# Designing a minibinder for ribosomal protein bL25

The target is bL25 from Escherichia coli, a protein of the large ribosomal subunit that binds 5S RNA. The site spans a face of its β-sheet, the adjoining loops and a short helix rich in positive charge.

Target sequence: MFTINAEVRKEQGKGASRRLRAANKFPAIIYGGKEAPLAIELDHDKVMNMQAKAEFYSEVLTIVVDGKEIKVKAQDVQRHPYKPKLQHIDFVRA

Starting binder, 88 residues: GYRVYLRRADSDEPDDDLGLRVAYTYIRDGGEQYIKIRVEWYDDDDDDDDDYVFAWFVVRLDPDDDDEIELSFLDEDDEPALAVVRRQ

Structure prediction before any mutation:
Amino acid sequence: MFTINAEVRKEQGKGASRRLRAANKFPAIIYGGKEAPLAIELDHDKVMNMQAKAEFYSEVLTIVVDGKEIKVKAQDVQRHPYKPKLQHIDFVRA
Amino acid sequence: GYRVYLRRADSDEPDDDLGLRVAYTYIRDGGEQYIKIRVEWYDDDDDDDDDYVFAWFVVRLDPDDDDEIELSFLDEDDEPALAVVRRQ
């Protein structure tokens, strides 16, 4: 069982993305179900270690944001073309 | 369908000079339709930039609503810009 701590993302843009990367974080999105899509930011190294296991992509995951738990599945992943870095992940509410 | 374009926040016209482009795809989930939008740079001459995508959005589409959807982000100079989703 994977549990991912997340924070709600406040800004989008080149500067915002650079600030996330400097903090060793990357952006992601939660959508699906009846609730509005929610933009979040995640700890890069923690998620990279989790997603190295195939079960990350087949199991229901728990995202904790603002003290609430959201059940999701990883739907799509964007990776850096040259570096071992996650660029963005789509999570769908399960 | 839908059209997605970019503009500056202080302009009401699409702006091809932002040095950015928009890519988008449709997603269906649970009977709902979404549009996933990426705002990325048009010309990648900056070797120091590890992040080639400026913004990601996912927006739930309502087929009964003709209103434009505006999605805000900050451009290369930290100036307000919009990605606009409009039904055609």
């Amino acid at each position: 069982m994977f549990t991912i701590n997340a924070e709600v993302r406040k800004e989008q843009g080149k500067g915002a993305s650079r600030r996330l990367r400097a903090a060793n974080k990357f952006p992601a999105i939660i959508y699906g179900g009846k609730e509005a899509p929610l933009a979040i930011e995640l700890d890069h190294d923690k998620v990279m270690n989790m997603q190295a296991k195939a079960e990350f992509y087949s199991e229901v995951l728990t995202i904790v944001v603002d003290g609430k738990e959201i059940k999701v599945k990883a739907q799509d992943v964007q990776r850096h073309p040259y570096k071992p870095k996650l660029q963005h992940i789509d999570f769908v509410r399960a | 369908g839908y059209r997605v374009y970019l503009r500056r926040a202080d302009s009401d016209e699409p702006d091809d000079d932002l040095g950015l482009r928009v890519a988008y795809t449709y997603i269906r989930d649970g009977g709902e339709q979404y549009i996933k939008i990426r705002v990325e740079w048009y010309d990648d001459d900056d070797d120091d930039d590890d992040d080639y995508v400026f913004a990601w959005f996912v927006v739930r589409l309502d087929p009964d609503d003709d209103d434009e959807i505006e999605l805000s982000f900050l451009d290369e100079d930290d100036e307000p810009a919009l990605a606009v989703v409009r039904r055609q």

At the start, binder Ile27, Tyr34 and Val58 gather around target Tyr31, and binder Lys36 pairs with target Asp90. Binder strands 4 and 5 run alongside target Gln12 to Lys14, while several acidic binder residues meet the target's arginines and lysines.

All structures here are modelled, and every effect on binding is a computed judgment of the interface, not a measurement. Each variant is made from, and compared with, the best design so far, called the template. Edits are always to the binder.

1. Is Asp49→Glu bad news for binding? No, the prediction is neutral. Asp49 sits in a binder loop with no lasting partner, and the longer glutamate reaches target Tyr82, resting against it and forming a hydrogen bond. A contact made from a flexible loop may be worth little, and the template stays as it is.

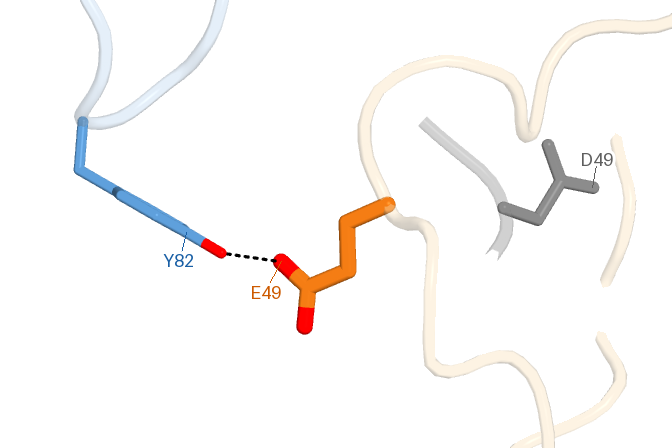
Asp49→Glu beside target Tyr82, with the old side chain gray, the new one orange and the target blue. Only one of the repeated predictions is pictured each time, with dashes for its possible hydrogen bonds; the discussion ignores those that don't recur across predictions.

2. Do Asp50→Asn and Phe73→His improve binding to the target? No, they are predicted to be roughly neutral. Uncharged Asn50 gives up the loop's salt bridge to target Lys85 and its contact with target Arg21, while His73 on strand 5 only grazes target Gln12 to Lys14. The binder shifts, and its Phe54 leaves target Gly13 and Lys14. New salt bridges from binder Asp43 to target Arg18 and Arg21 may compensate. Neither edit is kept.

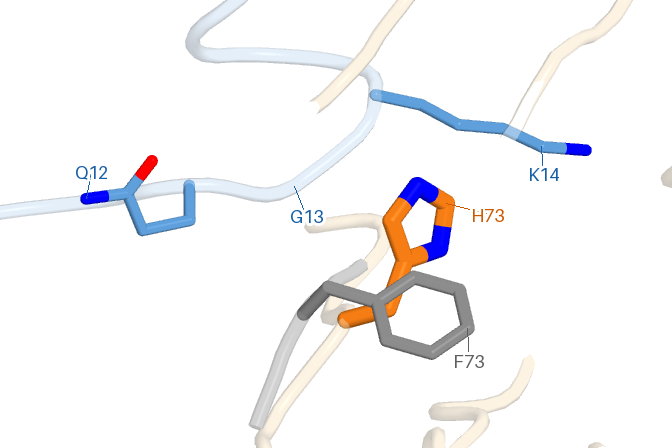
Phe73→His with target Gln12, Gly13 and Lys14.

3. How would you describe the impact of Asp51→Glu and Arg60→Ala on binding? Negligible, by the prediction. Loop residue Asp51 only brushes target Ser17, whereas glutamate reaches a salt bridge with target Arg18. On strand 4, position 60 hardly meets target Pro37 with either side chain. The added charge pair brings no evident benefit, and the template stands.

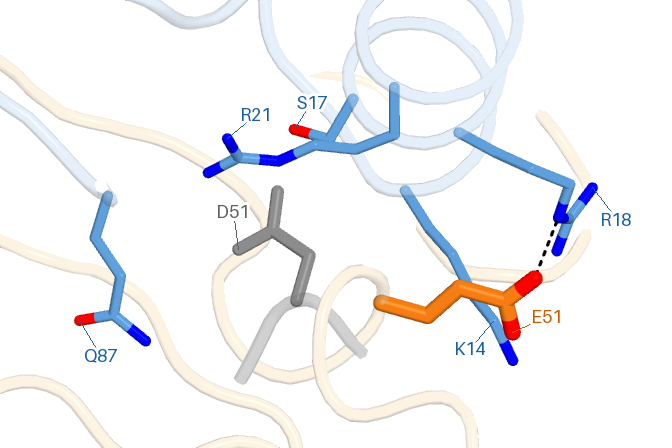
Asp51→Glu near target Ser17, Arg18 and Arg21.

4. Does Phe57→Trp weaken the interaction between the binder and the target? No, the modelled interaction is essentially unaffected. Either ring on strand 4 lies against target Gln12, and the larger one finds no further partner. The template keeps phenylalanine.

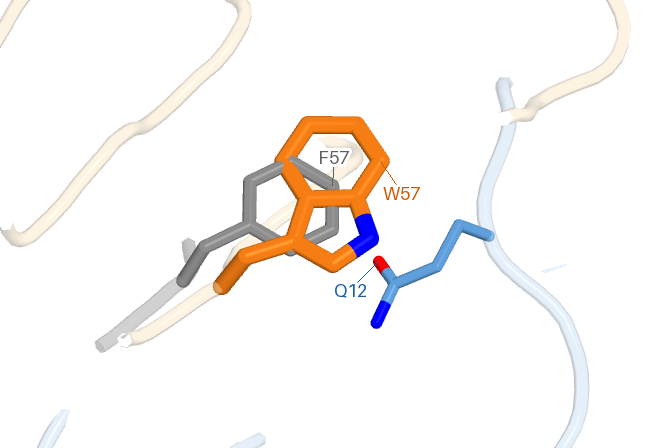
Phe57→Trp beside target Gln12.

5. Are Tyr34→Trp and Trp56→Tyr bad news for binding? No, predicted binding holds about level. On strand 3, Trp34 still covers target Tyr31, Gly32 and Pro37, though without tyrosine's hydrogen bond to the Gly32 backbone. On strand 4, Tyr56 retains the contacts with target Gln12 and His88 and adds target Pro27. Binder Val58 and Leu74 each lose a contact. The aromatic swaps seem tolerated together, but are not kept.

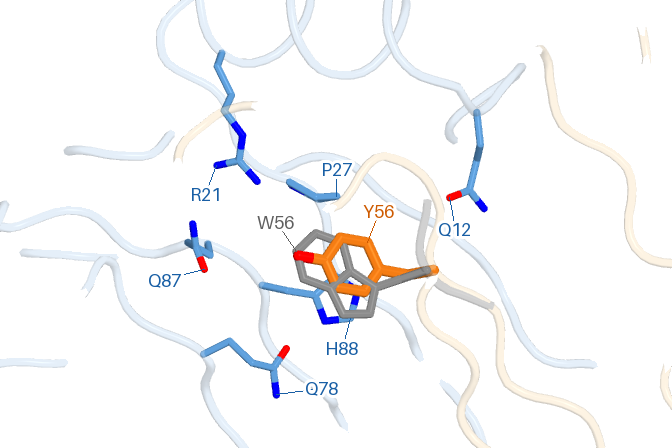
Trp56→Tyr among target Gln12, Pro27, Gln78 and His88.

6. Does Phe73→Ser improve binding? No, the computed effect is roughly neutral. The small serine loses the ring's contact with target Gln12. The binder shifts, pulling its Asp50 off target Arg21 and Lys85 while bringing its Trp41 against target Gly13 and its Asp75 against target Lys14. The ring appears dispensable, although it stays in the template.

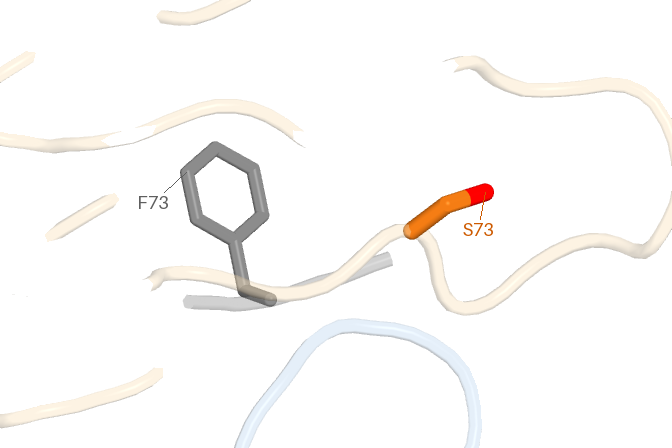
Phe73→Ser, with no target residue near enough to be drawn.

7. What is the impact of Lys36→Tyr on binding? Strongly negative, according to the prediction. Lys36 reaches from strand 3 to form a salt bridge with Asp90 on the target's sheet. Tyrosine is bulky and uncharged, and with it the binder can no longer be placed reliably. The charge pair plausibly fixes the binder's position, and the edit is dropped.

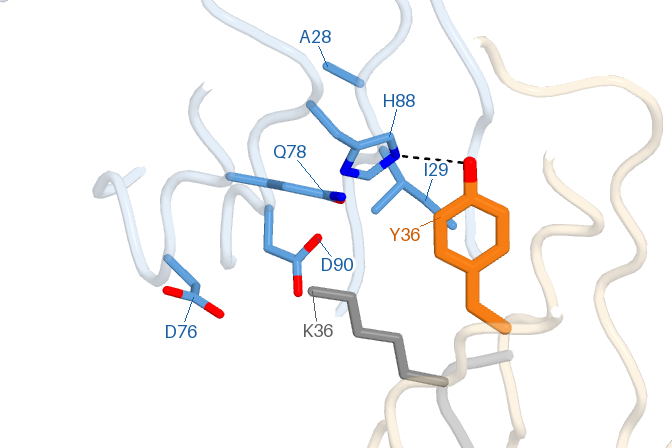
Lys36→Tyr with target Ile29, Asp76, Gln78, His88 and Asp90.

8. Do Asp50→Tyr and Phe57→Trp weaken the interaction? No, it is expected to stay much the same. Position 50 exchanges target Arg21 and Lys85 for ring packing against target His80 and Pro81, and position 57 remains on target Gln12. Trading a salt bridge for packing looks about even here, so the template is unchanged.

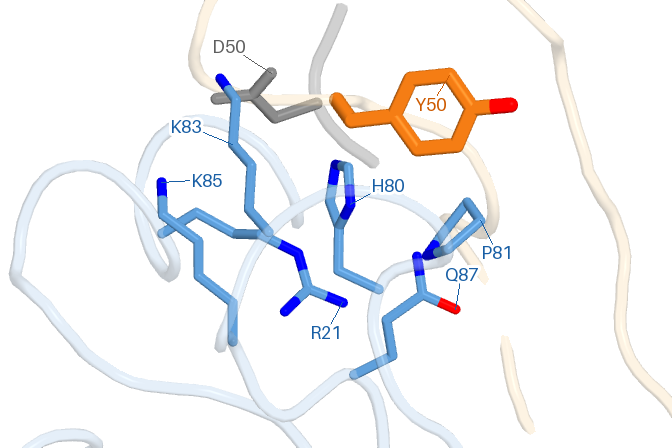
Asp50→Tyr near target Arg21, His80, Pro81 and Lys85.

9. Do Lys36→Tyr and Asp49→Tyr spell trouble for binding? Yes, predicted binding suffers badly. The model finds no convincing arrangement of the complex. Asp49 has no steady partner to lose, and Lys36→Tyr alone does similar damage, so the missing salt bridge to target Asp90 is the likely cause. Both edits are discarded.

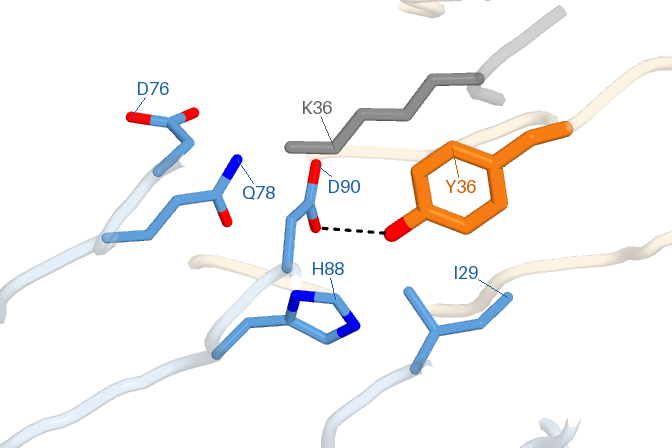
Lys36→Tyr near target Asp76, His88 and Asp90.

10. Do Lys36→Gln and Leu74→Lys improve binding? No, they make predicted binding much worse, and the binder's placement becomes uncertain. Glutamine can form hydrogen bonds but offers target Asp90 no charge. On strand 5, where the Leu74 backbone bonds to target Gln12 and Lys14, lysine brings positive charge toward an already basic helix. Either edit could contribute, though the earlier losses at position 36 make it a suspect. Neither is kept.

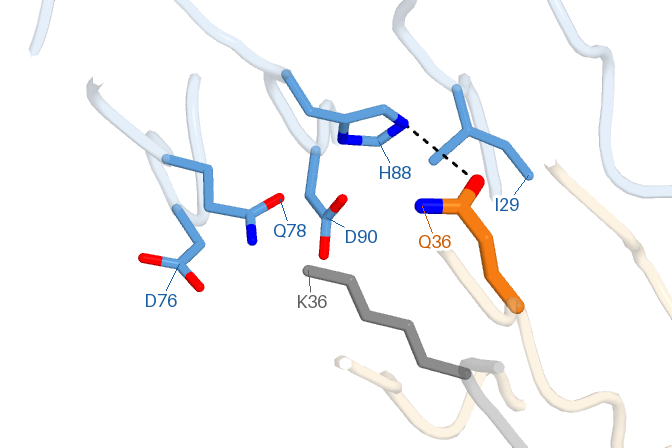
Lys36→Gln with target Asp76, Gln78 and Asp90.

11. How would you describe the effect of Asp50→Asn and Trp56→Leu? Negligible, as far as the model can tell. Asn50 again lets go of target Arg21 and Lys85. Leu56 preserves both the backbone hydrogen bond to target Gln12 and the packing against target His88, which suggests that a smaller hydrophobic side chain can serve here. The template stays the same.

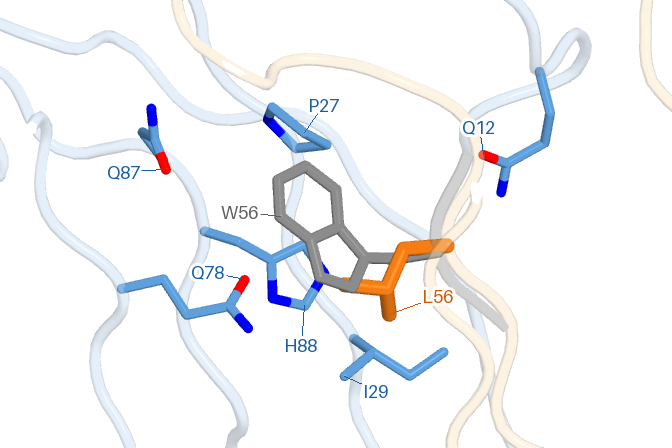
Trp56→Leu among target Gln12, Pro27, Ile29 and His88.

12. Do Glu32→Asp and Phe57→Ile loosen the binder's hold? No, the predicted hold is essentially unaffected. Position 32 on strand 3 has no regular partner in either form. Ile57 only skims target Gln12, and binder Asp50, Ala55 and Val58 each lose some packing. Close contact from a ring at 57 therefore seems optional. The edits are not carried forward.

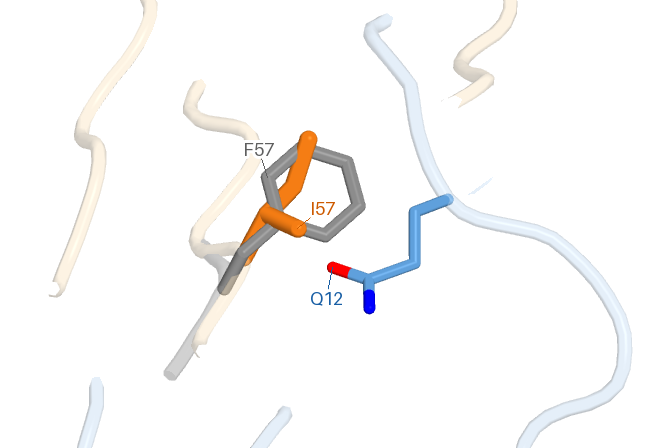
Phe57→Ile beside target Gln12.

13. Are Tyr34→Ile and Asp46→Phe bad news for binding? Yes, binding is predicted to suffer. Isoleucine scarcely reaches target Tyr31 and Gly32, and it loses tyrosine's contact with target Pro37 and hydrogen bond to the Gly32 backbone. In the loop, Phe46 forfeits a salt bridge to target Arg18. Since tryptophan is tolerated at 34, a broad ring may matter there, but the two edits cannot be separated. Both are dropped.

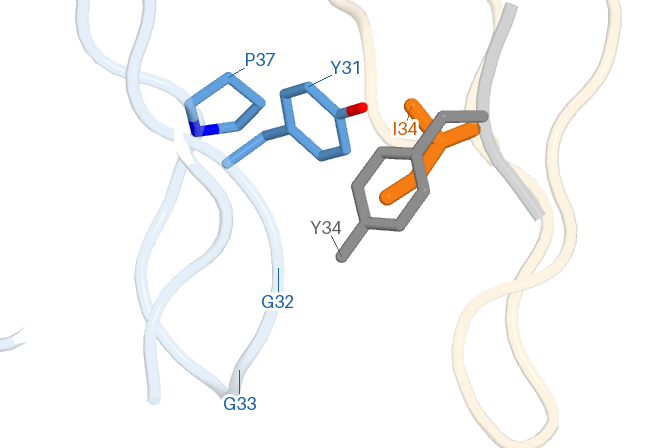
Tyr34→Ile with target Tyr31, Gly32, Gly33 and Pro37.

14. Does Tyr52→Ile improve binding to the target? No, it is roughly neutral in the prediction. The loop tyrosine leans on target Gln87, whereas isoleucine finds no lasting partner, and binder Asp50 and Leu74 each lose a contact too. The ring's packing appears to contribute little, and the template is retained.

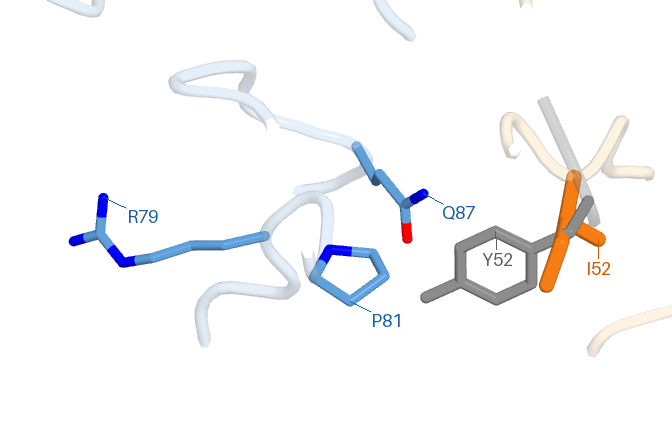
Tyr52→Ile near target Arg79, Pro81 and Gln87.

15. How would you describe the impact of Leu74→Glu on binding? Strongly positive, by the prediction. The backbone hydrogen bonds from strand 5 to target Gln12 and Lys14 persist, and binder Asp51 now settles against target Arg21. These contacts alone hardly explain so large a gain. A reasonable inference is that a negative side chain suits the nearby basic helix, which carries target Arg19, and the poor showing of the variant containing Lys74 is consistent with that. This variant becomes the template.

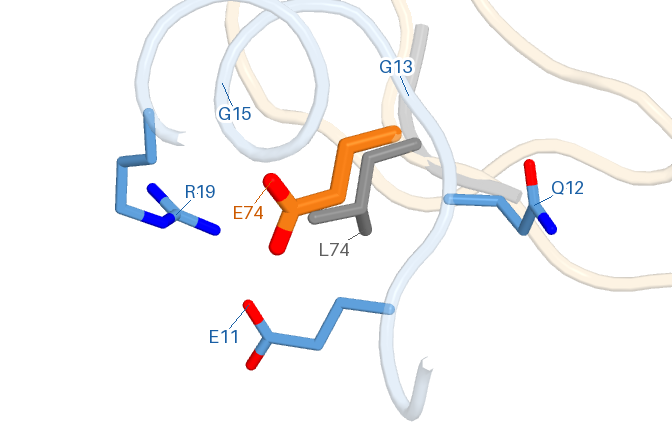
Leu74→Glu with target Glu11, Gln12, Gly15 and Arg19.

16. Do Asp50→Gln and Ala55→Trp weaken the interaction? Yes, the modelled interaction weakens sharply. In this template Asp50 touches target Arg21 and forms salt bridges with target Lys83 and Lys85, all of which glutamine gives up. On strand 4, Trp55 spreads across target Gln12 and Gly13, where alanine meets only Gln12, and neighboring contacts rearrange. The cost may come from leaving position 50 without a partner, from added bulk at 55, or from both. Neither edit is kept.

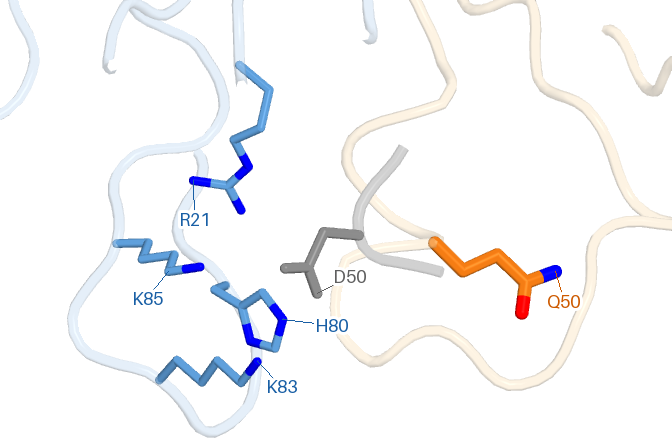
Asp50→Gln near target Arg21, His80, Lys83 and Lys85.

17. Are Asp50→Tyr and Phe54→Lys bad news for binding? No, the news is good: predicted binding rises. Tyr50 trades its salt bridges for packing along target His80, Pro81 and Tyr82, plus a backbone hydrogen bond to target Gln87. On strand 4, Lys54 keeps the backbone pairing with target Gly13 and lies along target Gly13, Lys14 and Ser17. Binder Trp41 also comes to rest on that glycine. Tyr50 brings no gain in its earlier pairing, but the template differs, so neither edit can take sole credit. Both join Glu74 in the template.

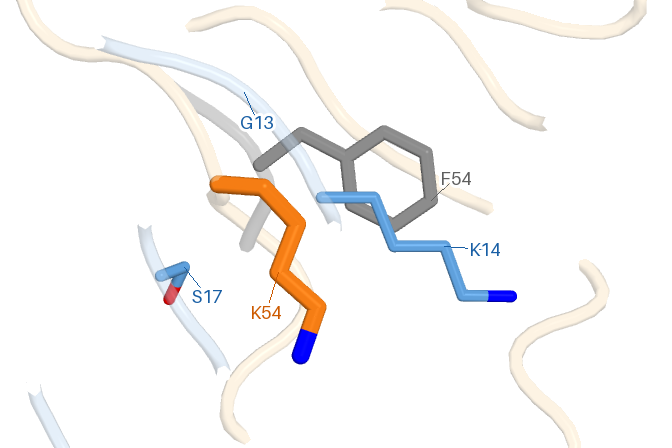
Phe54→Lys with target Gly13, Lys14 and Ser17.

18. Do Lys54→Tyr and Trp56→Tyr improve binding? No, they make computed binding far worse. Both strand 4 positions keep their backbone hydrogen bonds, to target Gly13 and Gln12 respectively, while packing against target Ser17 and Gln78 gives way to hydrogen bonds. Binder Trp41 leaves target Gly13, and binder Tyr50 leaves target Pro81. These modest changes do not readily explain the size of the loss, especially as an earlier template tolerates Tyr56. Both edits are dropped.

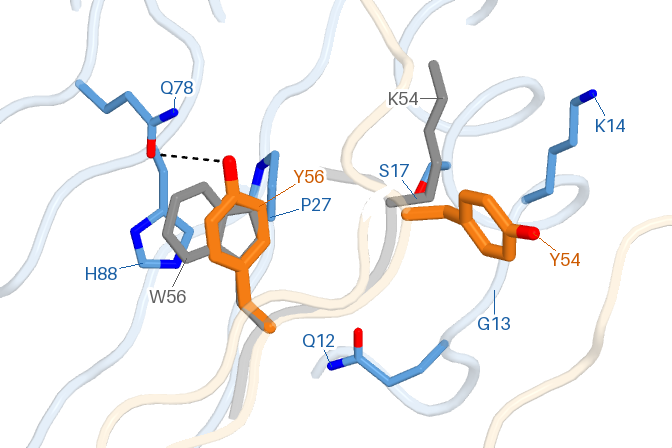
Lys54→Tyr and Trp56→Tyr with target Gln12, Gly13, Ser17, Gln78 and His88.

The best design overall carries Asp50→Tyr, Phe54→Lys and Leu74→Glu. It is predicted to bind far better than the starting binder, and its interface is modelled with confidence.

Final sequence: GYRVYLRRADSDEPDDDLGLRVAYTYIRDGGEQYIKIRVEWYDDDDDDDYDYVKAWFVVRLDPDDDDEIELSFEDEDDEPALAVVRRQ

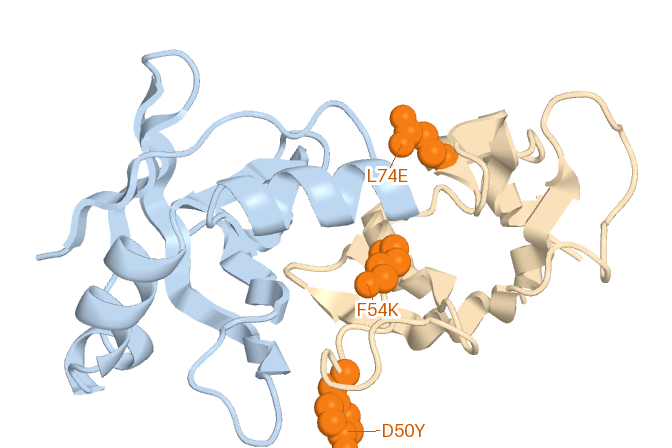
The final complex, with the target pale blue, the binder pale orange and the side chains that differ from the start as orange spheres.

Against the target's sheet, the predictions favor lysine at binder position 36, paired with target Asp90. Every variant that replaces it loses a reliable placement. They also appear to favor an aromatic ring at binder position 34, which joins binder Ile27 and Val58 around target Tyr31.

Beside the target's basic helix, they favor glutamate at binder position 74. In the final model it forms a salt bridge with target Arg19 and a hydrogen bond to the backbone of target Ala16, despite the like charge of target Glu11 nearby. Binder positions 54, 56 and 74 hold target Gln12 to Lys14 through backbone hydrogen bonds. The preferred combination has Lys54 along that stretch, Trp56 against target Pro27, Gln78 and His88, and Tyr50 on the target's His80 to Tyr82 loop.

The predictions argue against removing the charge at binder position 36. Less certainly, because these edits come in pairs, they also argue against isoleucine at 34, phenylalanine at 46, lysine at 74, glutamine at 50 with tryptophan at 55, and tyrosines at both 54 and 56. The rings at binder positions 52, 57 and 73 seem replaceable, and an extra loop contact alone is no reason to expect tighter binding.